Engineer: The target is DNA topoisomerase from Staphylococcus aureus, possibly just one domain of it: IKDCTAQIETINKSHKKAYPQQLYILTDLQQDAYKLFNLGPKETLNTLQTLYERHKLVTYPRTDSNYLTDDMVDTLKDRLQAIMATSLKDLDKRQMSQTFSAKQKFVNNSKVSDHHAIIPTEVRPDMSQLSQRESKIYMMIAQRYLENLMSPH

The starting design is a 69-residue minibinder: SRREIARRARAELEKFMTPEEIRRMARMFRRRMAGLPDDDDEEEDEEEEDEAVEMFLLFFAALLLGLSN

Backbone model:
Amino acid sequence: IKDCTAQIETINKSHKKAYPQQLYILTDLQQDAYKLFNLGPKETLNTLQTLYERHKLVTYPRTDSNYLTDDMVDTLKDRLQAIMATSLKDLDKRQMSQTFSAKQKFVNNSKVSDHHAIIPTEVRPDMSQLSQRESKIYMMIAQRYLENLMSPH
Amino acid sequence: SRREIARRARAELEKFMTPEEIRRMARMFRRRMAGLPDDDDEEEDEEEEDEAVEMFLLFFAALLLGLSN
């Protein structure tokens, strides 16, 4: 018999999965909202503004940087906890330690001028209080945040 | 079970997303986690879409829904 499992495992360790999608800037988010939900850029910005100002669930939306600043590193776990329905204490402690022990590629002070990337805050959402449009946009931001946290370096 | 968790997550998502929107988001998620280019209108077969949707639903359940029994 011929077993290619070892070759498949080597191929699966290729560099293709080492490149996370960048954290959102306004224009990237507007593009995705149009592709996913057929929302116009003005509708998307208005929704982002409400999520930021009223619900306090996301950070300032008018940004052109995909990066976070160094002083935000200590907040990453609490933001993840906010978007997770399950307490982080219920998850494998070793896996969580490995996630946050690595140097994050998306943290770079020199790449942030006015505002850092759009990410969730530490406030837990009550999805029943959000409009359908608000829920869609929040989900995009939460998903992108997790993608970047869980990506290898 | 994984199927039951996915079914419950879908019910919650369908409160604010259509089935087609769920498929699009799942496809985008799978492609971006695999390091593939953004949607370029490449067609995928039905089985690949179903796998992507199931993975997204399990991700959504873990991420935003406290689906505890």

Where does it sit?

Analyst: Its three helices lie against a largely helical surface. The target offers nonpolar side chains such as L36, F37, M84, M139 and L146, among polar ones such as D32, K35, K136, Q143, R144 and E147. Every structure and binding effect here is inferred by computation, not observed. Each mutant is compared with the parent, the best design so far.

Engineer: Binder D38, in a loop, only grazes target K35. What does D38P do?

Analyst: The mutant ranks about the same, so the parent stays. Proline rests against target Q21, while binder R32 loses its salt bridge to target D32. The gains and losses may cancel.

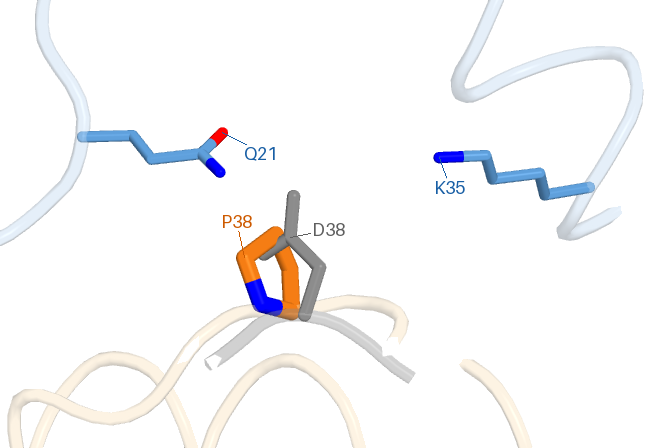
D38P near target Q21 and K35, with the old side chain gray, the new one orange and target residues blue. Only one of the repeated predictions is pictured each time, with dashes for its possible hydrogen bonds; a bond that most other predictions lack is treated as absent in the text.

Engineer: M33, in binder helix 2, lies against target E147. How does M33L fare?

Analyst: The predicted effect is neutral, and it is not kept. Leucine gives up E147 and just brushes target A18, suggesting that methionine's contact contributes little here.

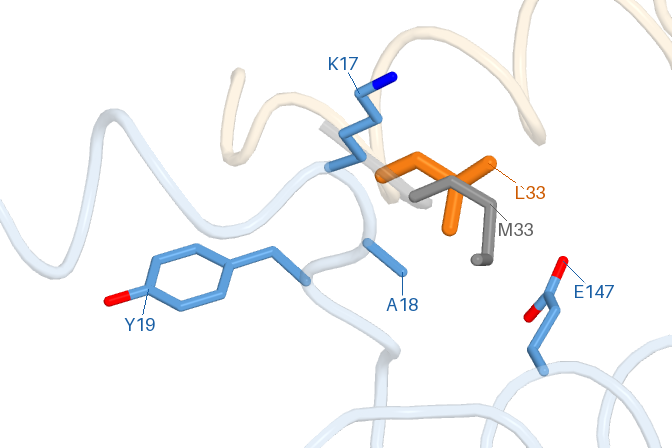
M33L with target K17, A18, Y19 and E147.

Engineer: In helix 1, binder F16 touches target Q132, S135 and K136. What about F16Y?

Analyst: Affinity is expected to stay about level, so we keep phenylalanine. Tyrosine retains Q132 and S135 and trades K136 for target M127 and M139. Adding a hydroxyl seems to rearrange the packing without improving it.

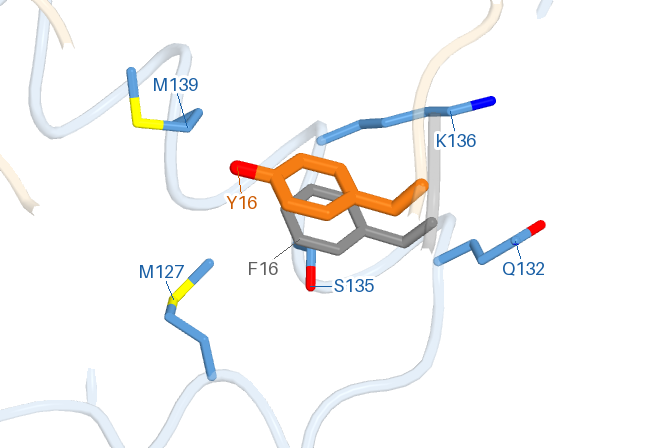
F16Y among target M127, Q132, S135, K136 and M139.

Engineer: Next door, binder K15 makes a backbone hydrogen bond to target Q132. And K15Q?

Analyst: It ranks level with the parent and is set aside. The hydrogen bond survives, as one might expect when the main chain supplies it.

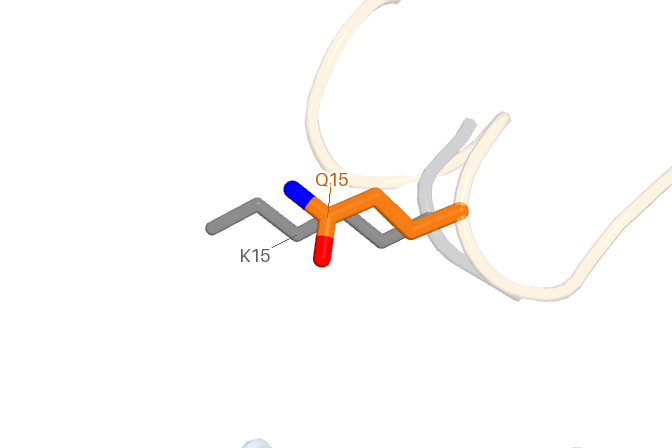
K15Q, with no target residue close enough to draw.

Engineer: Binder R32, in helix 2, touches target Q21 and pairs with target D32, but sits near the like charge of target R144. What happens with R32Y?

Analyst: Binding is predicted to be essentially unchanged, and arginine stays. Tyrosine lies against Q21 and target E147 and hydrogen-bonds to R144. Relieving the repulsion plausibly just offsets the lost salt bridge.

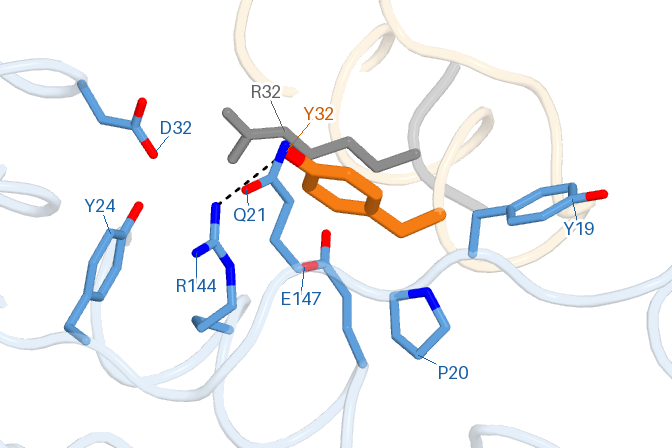
R32Y with target residues including Q21, D32, R144 and E147.

Engineer: Back to binder F16, against target Q132, S135 and K136. What does F16I give?

Analyst: It is expected to enhance affinity, and this mutant becomes the parent. Isoleucine keeps only S135, but the binder repositions: its L13 meets target M139, its F29 meets target L146, and its R32 meets target E147. Since tyrosine brought no gain, I infer that a smaller, nonaromatic side chain lets the helices settle more favorably.

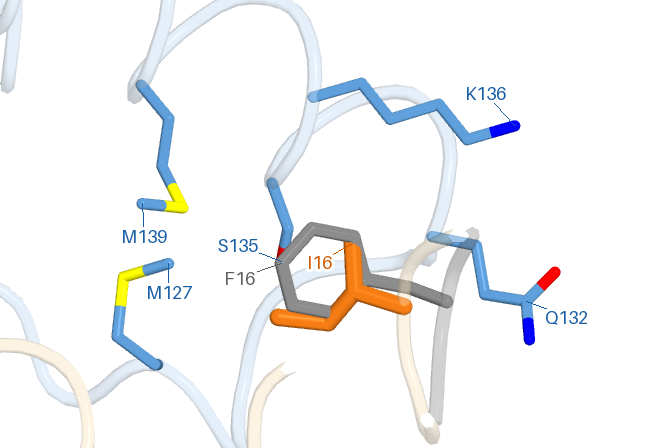
F16I with target M127, Q132, S135, K136 and M139.

Engineer: Binder M28, in helix 2, now rests on target L36. How does M28R compare?

Analyst: It is predicted to destabilize the complex severely and is dropped. Arginine still touches L36 and forms a salt bridge with target D32, but approaches the positive charge of target K35. The binder moves, breaking its F29 contact with target L146 and its R32 salt bridge with target E147. The new ion pair apparently cannot repay that.

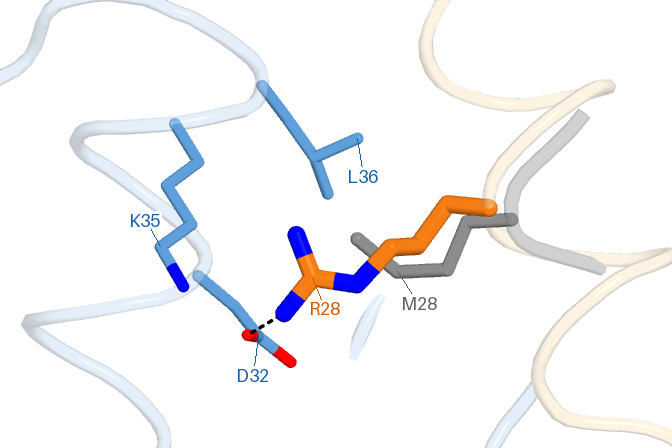
M28R near target D32, K35 and L36, with the old binder overlaid on the new pose.

Engineer: Binder S68, in the C-terminal tail, lightly brushes target T86. What about S68Q?

Analyst: That ranks worse, so serine stays. Glutamine finds no lasting partner, and binder M25, F29 and F59 lose hold of target Q143, L146 and M84, respectively. The local contacts do not explain these distant losses.

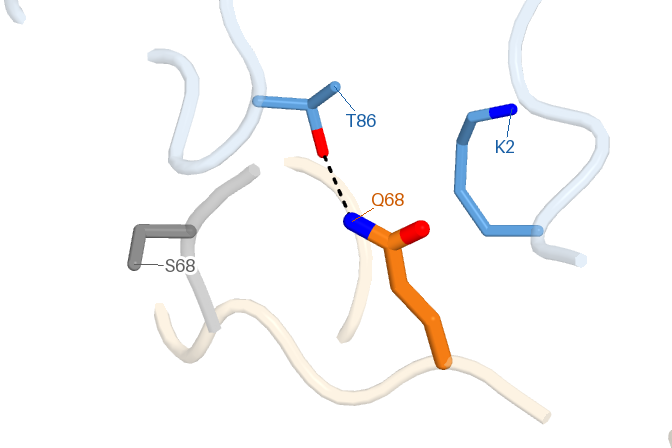
S68Q near target K2 and T86, with the old binder overlaid on the new pose.

Engineer: In this parent, the binder's loop residue D38 has no stable contact with the target. What does D38P do here?

Analyst: It is predicted to strengthen binding, so the parent now carries F16I and D38P. Proline settles on target Y19, while binder R32 gains a hydrogen bond to target Q21 and packing against target R144. Proline restricts a loop's backbone and stacks well on aromatic rings. Earlier it met Q21 instead and was neutral, so its benefit probably depends on the pose that came with F16I.

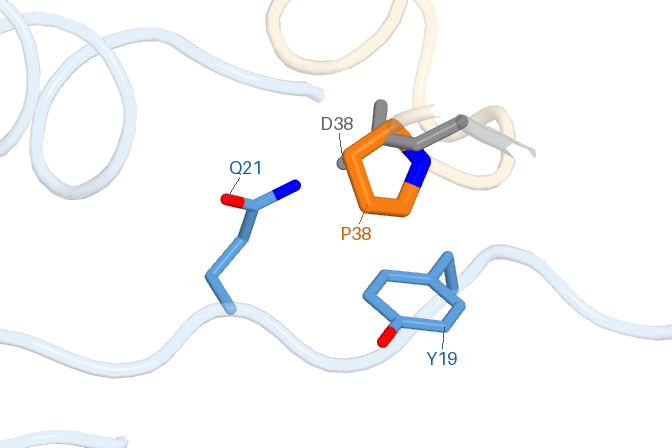
D38P with target Y19 and Q21.

Engineer: Binder M28 still lies on target L36. How does M28R behave in this background?

Analyst: The predicted effect is strongly negative, and methionine stays. Arginine again pairs with target D32 and touches L36, this time near target R144. The pose changes and binder F29 leaves target L146. In both backgrounds the added charge lands beside another positive one, which may be why the neutral side chain does better.

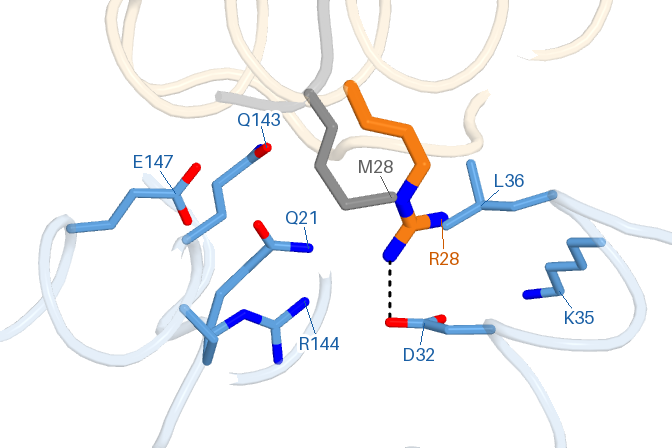
M28R with target residues including D32, K35, L36 and R144.

Engineer: In helix 3, binder F56 contacts target M139 and Q143. What does F56Y change?

Analyst: It is expected to reduce affinity sharply and is not carried forward. Tyrosine hydrogen-bonds to Q143 but loses M139, and the binder slips, its F29 leaving target L146 and its F59 leaving target M84. Satisfying the hydroxyl may pull the ring away from its nonpolar partner.

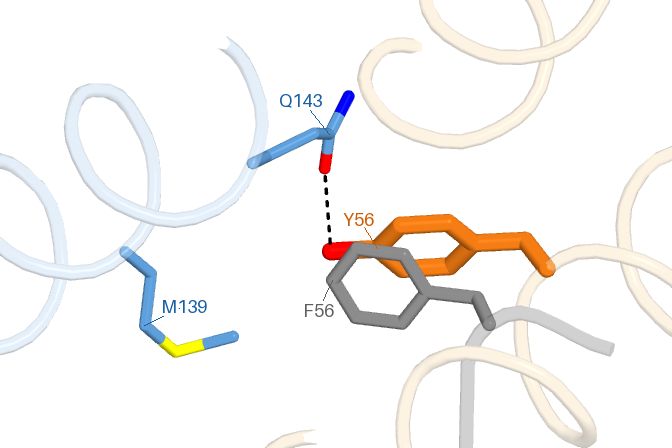
F56Y with target M139 and Q143.

Engineer: One turn along, binder F59 lies against target M84 and L146. And F59A?

Analyst: No real change in binding is predicted, and the parent stands. Alanine hardly reaches either residue, yet the rest of the interface holds. The ring appears dispensable despite its contacts.

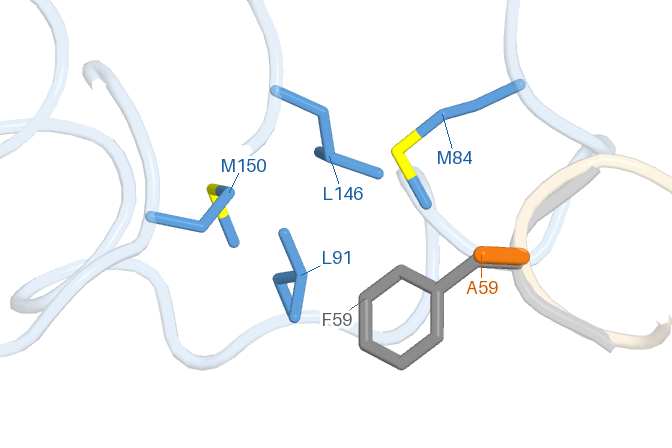
F59A with target M84, L91, L146 and M150.

Engineer: Binder E47, also in helix 3, has no persistent target contact. What about E47W?

Analyst: This mutant ranks far worse and is discarded. Tryptophan finds no steady partner either, but the binder shifts, with its F29, F59 and F60 losing target L146, M84 and A142, respectively. Nothing at position 47 explains this directly, though a bulky ring in that acidic stretch might disturb the binder's own shape.

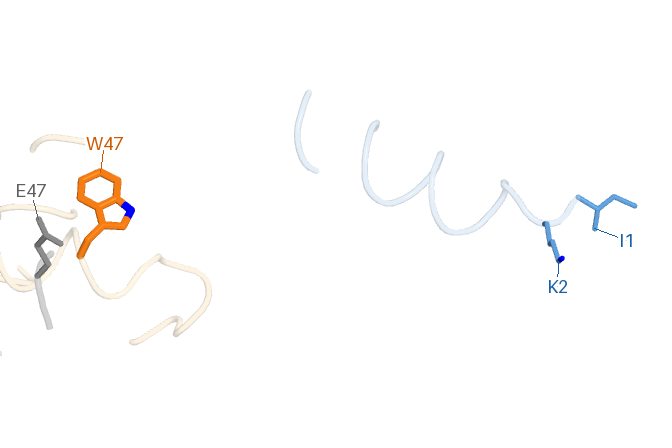
E47W with target I1 and K2.

Engineer: The binder's own L36, in the loop after helix 2, skims target Y19. How does L36F do?

Analyst: It is predicted to weaken binding greatly, so leucine remains. Phenylalanine makes no stable target contact. As the pose changes, binder M25 loses target M139 and Q143, and binder F29 loses target L146. Perhaps the larger ring reshapes the loop beside Y19.

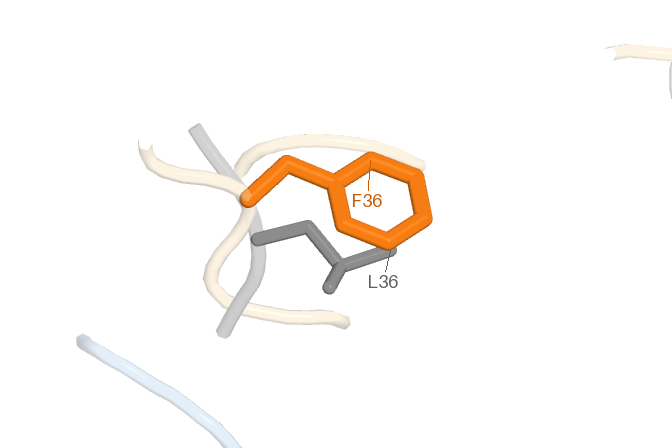
Binder L36F, with the old binder overlaid on the new pose and no target residue close enough to draw.

Engineer: Binder F29, in helix 2, spans target Q143, L146 and E147. What does F29L do?

Analyst: The predicted effect is negative, and the parent is retained. Leucine keeps Q143 and E147 but misses L146, and binder R32 loses its hydrogen bond to target Q21. The ring's extra reach seems to matter.

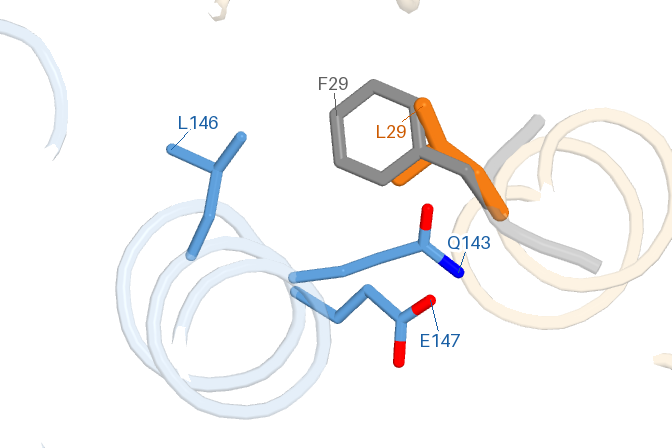
F29L with target Q143, L146 and E147.

Engineer: In helix 3, binder A62 sits loosely against target M84, A85, T86 and R124. What about A62K?

Analyst: A large drop in affinity is expected, so alanine stays. Lysine only skims M84, A85 and T86 and finds no salt bridge. The binder is displaced, and its M25, F29 and R32 lose interactions with target Q143, L146 and Q21, respectively. A long, charged side chain probably fits poorly here.

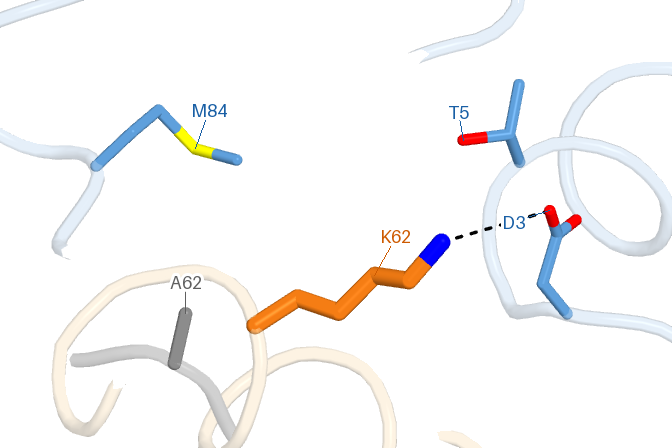
A62K near target D3, T5 and M84, with the old binder overlaid on the new pose.

Engineer: Take binder F59 again, on target M84 and L146. How does F59W compare?

Analyst: It is predicted to destabilize the complex heavily and is not kept. Tryptophan holds L146 but loses M84, and the binder moves, taking its F29 off L146. Given that alanine was tolerated, excess bulk is the likelier problem than the lost M84 contact.

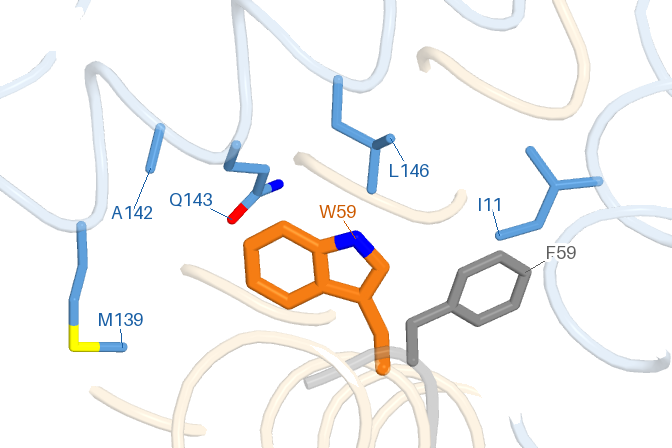
F59W near target M139, A142, Q143 and L146, with the old binder overlaid on the new pose.

Engineer: Which design is best overall?

Analyst: The one carrying F16I and D38P, which ranks far better than the start and has a confidently predicted interface: SRREIARRARAELEKIMTPEEIRRMARMFRRRMAGLPPDDDEEEDEEEEDEAVEMFLLFFAALLLGLSN

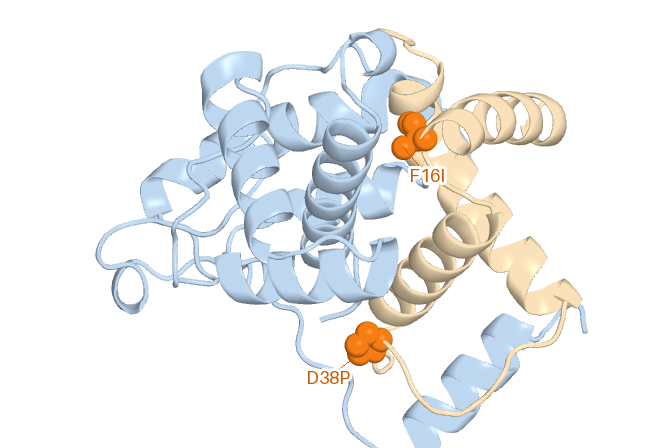
The whole final complex, with the target pale blue, the binder pale orange and the side chains that differ from the start as orange spheres.

Engineer: So what does this target want from a binder?

Analyst: The predictions favor a nonpolar face over target F37, M139 and L146, supplied by binder L13, M17, M25, F29, F56, F60, L63 and L64, though most of those were not varied. They prefer phenylalanine at binder 29 and 56, and methionine over arginine at 28. The contact between binder F29 and target L146 disappears in every mutant that ranks worse, making it a useful sign of the favored pose.

Around that core, they favor isoleucine over an aromatic ring at binder 16 and, alongside it, proline at 38 against target Y19. Binder E21 and R32 provide salt bridges to target K136 and E147, although tyrosine could replace R32 in the starting design.

They disfavor extra bulk at binder 36, 59 and 62, tryptophan at 47, glutamine at 68, and any new hydrogen bond or salt bridge that comes at the expense of the core packing.